# Mutating a minibinder against a bacterial SpoVG family protein

The target is a bacterial protein of the SpoVG family, and the binder is a helical minibinder of 91 residues.

Target sequence: MDSMTLNIPISDVKVRLVNNGTDALVAWASCVVSGAIKLDNIAIRRGQDGSLFLTYPNKRIEPTGRTHSYFHPISSEAAEAVQNAILTQLAALARAAQAQEDRVS

Starting binder: SKYALVIIAVLAAMQVPEDQYNDDDLIDLVLSALDEMESDEEKARFFRRILRQLRRLAKKSPKYRKRIRRFMRRLKRRAGKKFPVVRPFFQ

Folding the sequences together gives this model.
Amino acid sequence: MDSMTLNIPISDVKVRLVNNGTDALVAWASCVVSGAIKLDNIAIRRGQDGSLFLTYPNKRIEPTGRTHSYFHPISSEAAEAVQNAILTQLAALARAAQAQEDRVS
Amino acid sequence: SKYALVIIAVLAAMQVPEDQYNDDDLIDLVLSALDEMESDEEKARFFRRILRQLRRLAKKSPKYRKRIRRFMRRLKRRAGKKFPVVRPFFQ
């Protein structure tokens, strides 16, 4: 393991489940990188194979139809750090939300 | 479905390092959901669904495949002991 790998602390993770969410869009998320930069409007999506993945905010560039991300991780280490933090919070939130649904009448 | 959030919780946990969640706590979550279901048919449909999704995730996720397969084995063992109706899905 390379001891010079950057430390990329992720904090202030917030996840909001989508009401009546389709199988494709599960939640919205935000987090803070290194206590300094807020990443917002990150979508948590679910593929047909059941896998969960993040989509970073983007826009379509006409006329080609290419997409441009407003921001995204530029290393595998950063992408993994953000995904791990957000999916950890998603699991906790889904457990708590399931308990609340059992009380609905 | 009413228990879709249980499936999301398990899928999310299987995609992060295993030191973030205890697999036994996740199994307990699944077993608690099964226990709350009123009918054996509902339990069987739910169990079949979560196993199918875990199998597909393991196929697509080499990094976590070994952990996901271990989780499925332990889930089958504990669920089959408590809810015999789910045993046909162990293959």
């Amino acid at each position: 393991m390379d001891s010079m790998t950057l430390n990329i602390p992720i904090s202030d993770v917030k996840v909001r489940l989508v009401n009546n969410g389709t199988d494709a869009l599960v939640a919205w998320a935000s987090c803070v990188v290194s206590g300094a930069i807020k990443l917002d409007n990150i979508a948590i999506r679910r593929g047909q194979d059941g896998s969960l993945f993040l989509t970073y905010p983007n826009k379509r560039i006409e006329p080609t139809g290419r997409t441009h991300s407003y921001f995204h991780p530029i290393s595998s280490e950063a992408a993994e750090a953000v995904q791990n933090a957000i999916l950890t919070q998603l699991a906790a939130l889904a457990r708590a939300a399931q308990a609340q649904e059992d009380r609905v009448s | 479905s009413k228990y879709a959030l249980v499936i999301i919780a398990v899928l999310a946990a299987m995609q992060v390092p295993e030191d973030q969640y205890n697999d036994d706590d996740l199994i307990d979550l699944v077993l608690s959901a099964l226990d709350e279901m009123e009918s054996d048919e509902e339990k069987a449909r739910f169990f079949r669904r979560i196993l199918r999704q875990l199998r597909r995730l393991a196929k697509k996720s080499p990094k976590y495949r070994k952990r996901i397969r271990r989780f499925m084995r332990r889930l089958k063992r504990r669920a089959g002991k408590k809810f015999p109706v789910v045993r046909p899905f162990f293959q």

The site combines a target helix, running through Leu87, Ala91, Arg95 and Gln98, with neighbouring strands and a loop carrying Leu17, Val26 and the stretch from Arg46 to Leu52. The binder's first helix lies across both parts, flanked by its second and third helices.

All complexes here are computer models, so every binding outcome is a prediction rather than a measurement. Each trial mutates the working design, the best so far, and is compared with it.

## Trial 1: Ala9Met + Leu11Val

With Ala9Met + Leu11Val in the binder's first helix, predicted affinity falls. Met9 presses against target Ala91, Ala94 and Arg95, which alanine only grazed, while Val11 trades target Gly50 for Leu52. Binder Leu5, Arg56 and Leu57 lose contacts, suggesting that the pair disturbs how the binder sits. The starting design stays.

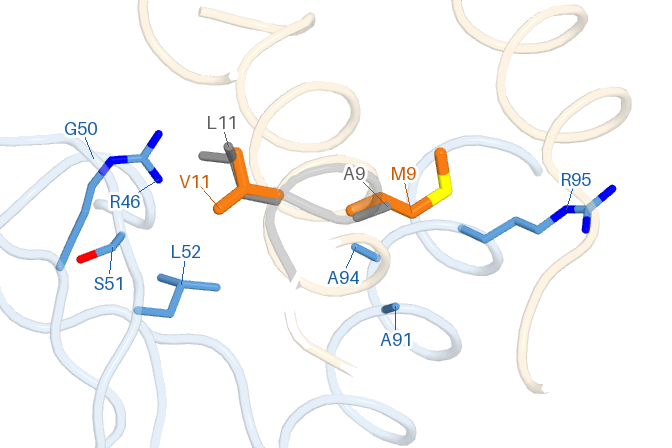
Ala9Met + Leu11Val near target Gly50, Leu52, Ala91, Ala94 and Arg95, with old side chains gray, new ones orange and target residues blue. Dashes in these pictures mark polar contacts in a single prediction; the text counts only contacts that most of the models share.

## Trial 2: Leu5Glu + Lys60His

Leu5Glu + Lys60His makes the modelled interface deteriorate sharply. Binder Leu5 nestled among target Leu17, Ala94, Ala97 and Gln98, but glutamate only brushes the alanines. In the third helix, His60 nearly loses lysine's contact with target Asp49, and the binder shifts. A charge in a greasy patch and a lost positive charge beside an acid could both cost binding. Neither is kept.

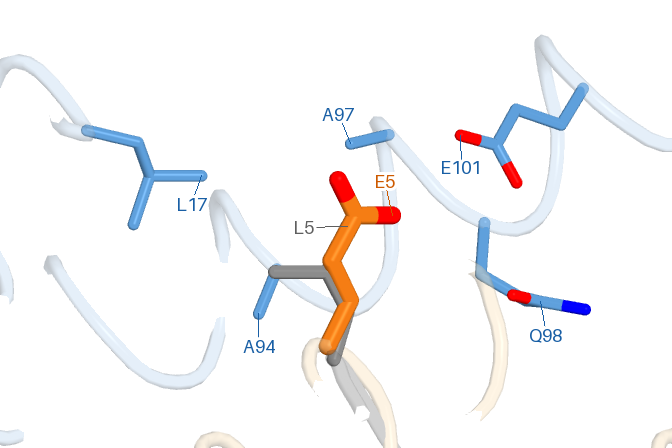
Leu5Glu beside target Leu17, Ala94, Ala97 and Gln98.

## Trial 3: Gln15Glu + Gln20Tyr

Predicted affinity drops steeply with Gln15Glu + Gln20Tyr, and the pair is discarded. Binder Gln15 hydrogen-bonded to the backbone of target Leu52 and lay against Leu87, whereas loop residue Gln20 hardly reached target Thr88. The mutant cannot be placed reliably, so its contacts are unknown. Replacing a hydrogen-bond donor with a negative charge at position 15 is a plausible cause, though tyrosine may contribute.

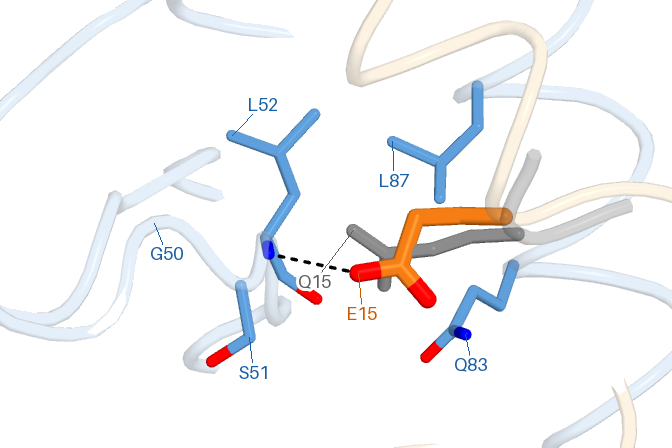
Gln15Glu near target Ser51, Leu52 and Leu87.

## Trial 4: Lys2His + Ala13Phe

Lys2His + Ala13Phe brings a large fall in predicted affinity. His2, near the binder's start, now meets target Glu101, and Phe13 leans on target Ala91, both only skimmed before. However, binder Ala12 loses target Leu90 and binder Tyr21 loses Thr88. The ring may crowd the helix, or the lysine's charge may have suited the acidic surroundings. Both are dropped.

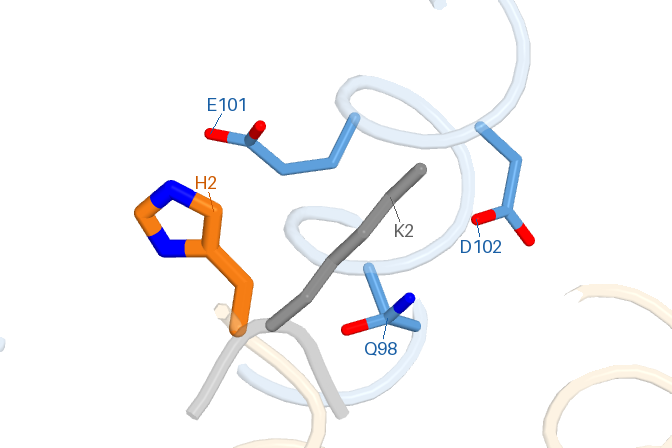
Lys2His near target Gln98, Glu101 and Asp102.

## Trial 5: Asp25Glu + Glu36Ser

The modelled interface improves with Asp25Glu + Glu36Ser, both in the binder's second helix. Asp25 had no lasting contact, but the longer glutamate forms a salt bridge with target Arg95. Ser36 removes a negative charge that sat close to target Asp102. Both make electrostatic sense, though their shares cannot be separated, and both enter the working design.

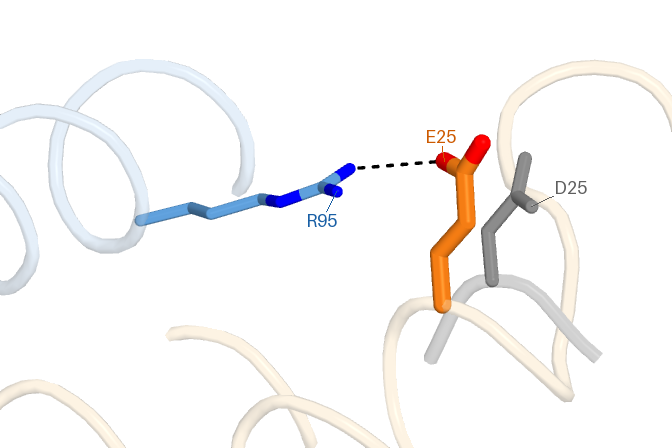
Asp25Glu with target Arg95.

## Trial 6: Ala9Tyr + Leu29Val

Ala9Tyr + Leu29Val lowers predicted affinity and is not kept. Tyr9 exchanges alanine's contact with target Ala94 for Ala91 and Arg95, and Val29 in the second helix settles closer to Arg95. Binder Val16 and Tyr21 lose contacts. As with methionine, a large residue at position 9 may be too much for the space between the helices.

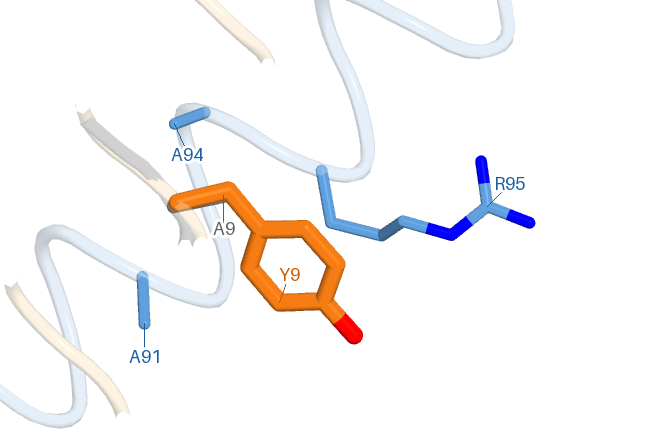
Ala9Tyr facing target Ala91, Ala94 and Arg95.

## Trial 7: Tyr21Ser + Leu29Thr

Predicted affinity rises with Tyr21Ser + Leu29Thr, and both are carried forward. In the binder's loop, Ser21 gives up tyrosine's packing and its hydrogen bonds to the backbone of target Thr88 and Ala92. Thr29 hydrogen-bonds to target Arg95, which leucine only grazed, and binder Gln20 bonds to Thr88. Despite its extensive contacts, the tyrosine is evidently dispensable.

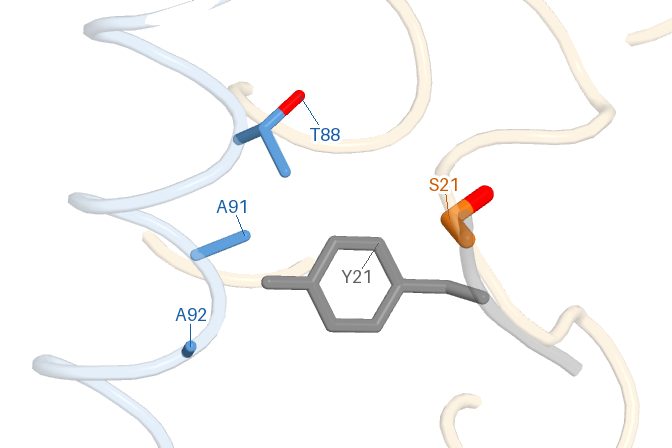
Tyr21Ser near target Thr88, Ala91 and Ala92.

## Trial 8: Gln20Leu + Lys63Arg

Gln20Leu + Lys63Arg leaves predicted affinity about level. Leu20 cannot make glutamine's hydrogen bond to target Thr88, so that bond may matter little. In a later binder loop, Arg63 preserves lysine's salt bridge with target Glu80. The working design stands.

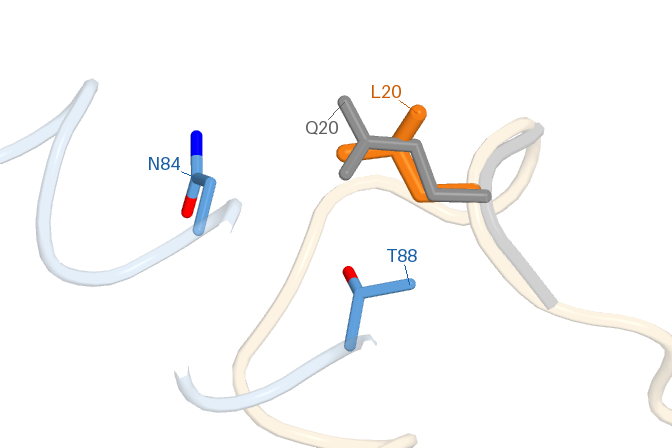
Gln20Leu near target Asn84 and Thr88.

## Trial 9: Val6Ala + Ser21Val

With Val6Ala + Ser21Val, the modelled interface improves, and both join the working design. Ala6 keeps valine's contact with target Gln98 and adds a hydrogen bond through its own backbone. Val21, like serine, stays clear of the target. Binder Thr29 now reaches Gln98 and Ser32 bonds to target Asp102, while the hydrogen bonds from Gln20 and Thr29 lapse. The smaller residue at position 6 may allow a closer approach.

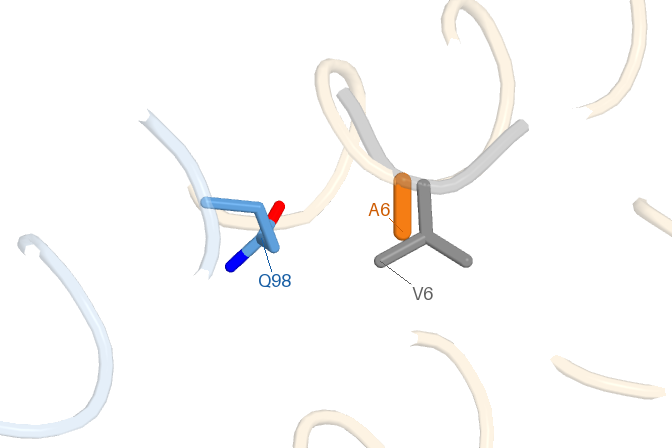
Val6Ala beside target Gln98.

## Trial 10: Pro17Ser + Leu26Val

Predicted affinity holds steady under Pro17Ser + Leu26Val, so neither is adopted. In the binder's loop, Ser17 replaces proline's packing against target Asn84 with a backbone hydrogen bond, perhaps an even exchange. Val26 in the second helix remains, like leucine, at the fringe of target Arg95.

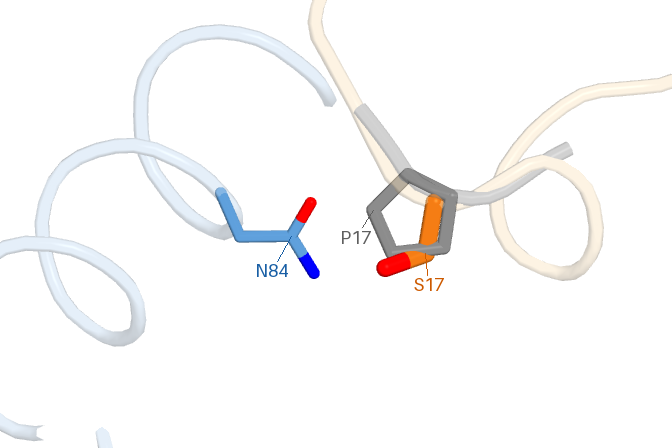
Pro17Ser beside target Asn84.

## Trial 11: Gln20Leu + Ser61Arg

Gln20Leu + Ser61Arg makes little difference to the modelled interface and is set aside. Position 20 remains marginal. Binder loop residue Arg61 gains a hydrogen bond to target Ser51, but binder Leu11 loses target Leu52 and Gln15 loses Leu87, possibly cancelling the benefit.

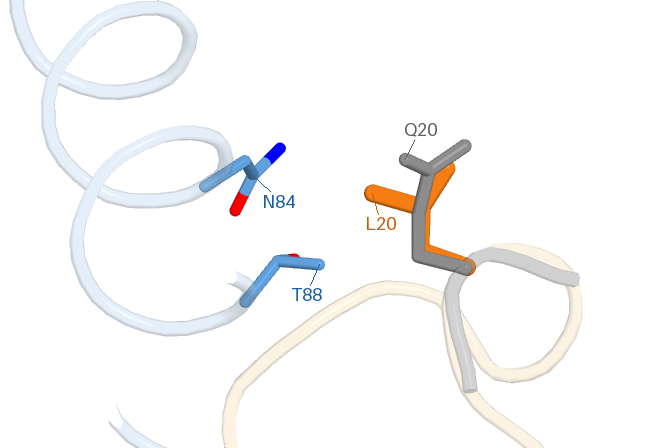
Gln20Leu beside target Asn84 and Thr88.

## Trial 12: Val16Phe + Arg56Ser

The modelled interface deteriorates badly with Val16Phe + Arg56Ser, and neither is kept. Just past the binder's first helix, Phe16 extends valine's contacts with target Asn84 and Leu87 to Thr88 and Ala91, but binder Ala12 loses Leu87. Ser56 in the third helix still touches target Asp49, now without a complementary charge. Crowding, lost attraction or both could be responsible.

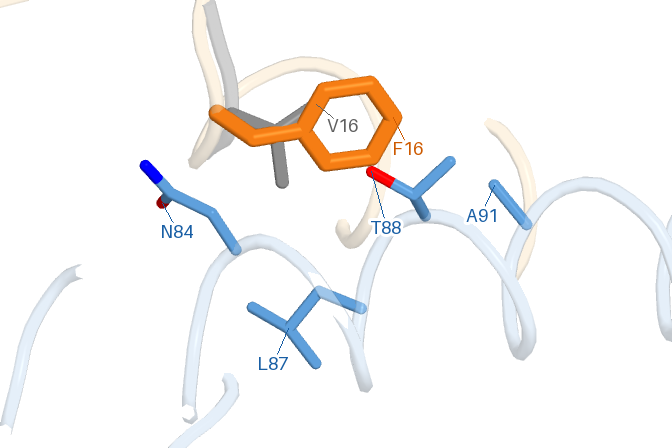
Val16Phe against target Asn84, Leu87, Thr88 and Ala91.

## Trial 13: Gln20Leu + Leu26Val

Gln20Leu + Leu26Val has no appreciable effect on predicted affinity. Binder position 20 only skims target Thr88 before and after, as position 26 does Arg95, consistent with both lying at the rim. The working design is unchanged.

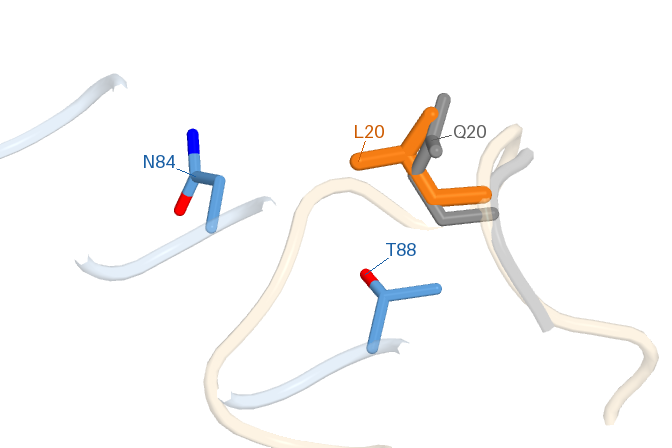
Gln20Leu with target Asn84 and Thr88.

## Trial 14: Leu26Val + Ile68Val

After Leu26Val + Ile68Val, predicted affinity is much the same, and neither is retained. Val26 again grazes target Arg95, and position 68 in the binder's fourth helix is away from the target with either residue. Contacts around the first helix reshuffle without evident benefit.

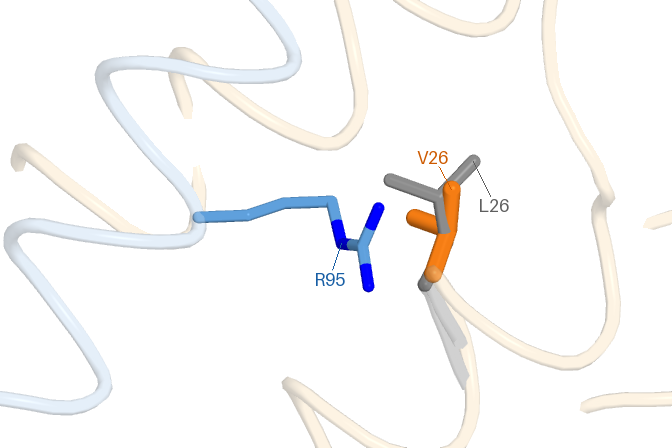
Leu26Val near target Arg95.

## Trial 15: Ala13Ser + Leu26Tyr

Ala13Ser + Leu26Tyr leaves the modelled interface roughly as good as before and is not adopted. Ser13, like alanine, brushes target Ala91. Tyr26 reaches further than leucine, resting on target Ala91 and Arg95 and bonding to the backbone of Ala91 and Ala92. Contacts lost by binder Ala6, Ala12 and Thr29 may offset this.

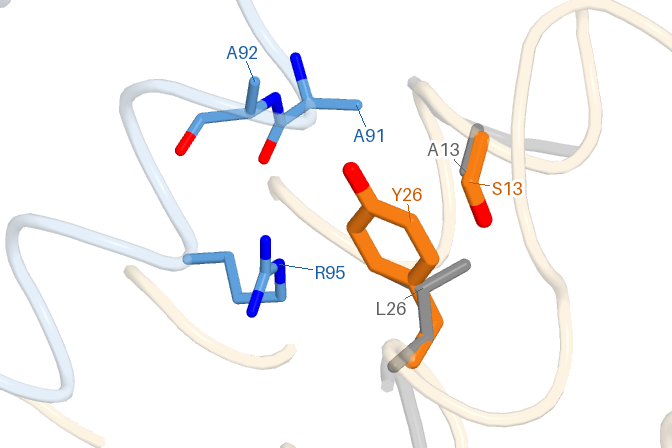
Leu26Tyr + Ala13Ser near target Ala91, Ala92 and Arg95.

## Trial 16: Glu18Pro + Leu26Val

Predicted affinity scarcely moves with Glu18Pro + Leu26Val. Binder loop position 18 does not engage the target as either glutamate or proline, and Val26 stays peripheral to target Arg95. The working design remains.

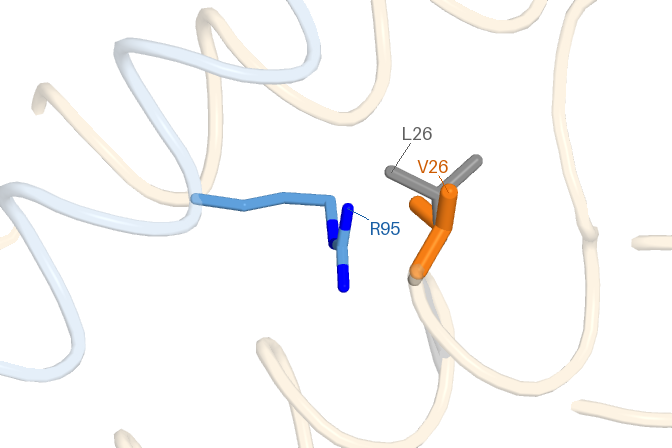
Leu26Val beside target Arg95.

## Trial 17: Ile7Gly + Leu11Phe

With Ile7Gly + Leu11Phe, predicted affinity stays about the same, so neither is taken up. Position 7 in the binder's first helix makes only glancing contact with target Arg46 either way. Phe11 covers target Gly50 and Leu52 just as leucine does, suggesting room for either large hydrophobic residue.

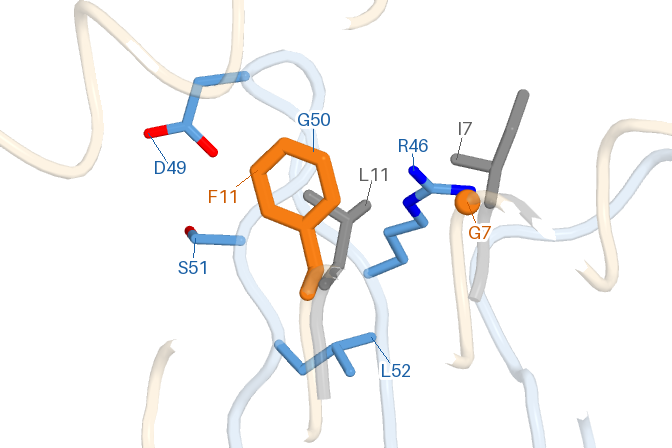
Leu11Phe + Ile7Gly near target Arg46, Gly50 and Leu52.

## The final design

The best design comes from trial 9 and differs from the start by Val6Ala + Tyr21Val + Asp25Glu + Leu29Thr + Glu36Ser. Its predicted affinity is far higher, and its interface is modelled with confidence.

Final binder: SKYALAIIAVLAAMQVPEDQVNDDELIDTVLSALDSMESDEEKARFFRRILRQLRRLAKKSPKYRKRIRRFMRRLKRRAGKKFPVVRPFFQ

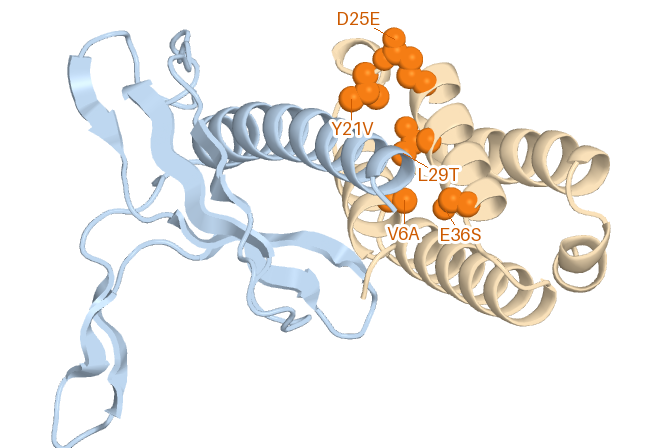
The whole final complex, with the target pale blue, the binder pale orange and side chains that differ from the start as orange spheres.

## What this target wants from a binder

Because mutations came in pairs, preferences at single positions are inferences. The predictions favor a hydrophobic first helix, with binder Leu5 against target Leu17 and Ala97, Ile8 against Val26 and Leu90, and leucine or phenylalanine at 11 over Gly50 and Leu52. Small residues suit binder positions 6, 9, 12 and 13, along the target helix. Binder Gln15 bonds to the backbone of target Leu52, and the compact Val16 covers Leu87.

Around this core, the predictions favor complementary polar groups: binder Glu25 and Thr29 at target Arg95, Ser32 and an uncharged position 36 near Asp102, Arg56 and Lys60 at Asp49, and lysine or arginine at 63 for Glu80. Binder positions 7, 17, 18, 20, 26 and 68 tolerate some substitution, and position 21 needs no target contact.

The models argue against negative charge at binder positions 5 and 15, bulk at 9, 13 and 16, and removing the positive charges at 2, 56 and 60. Extra contacts from a larger side chain often come with losses elsewhere, so the predictions favor preserving the fit of the first helix while matching charges around it.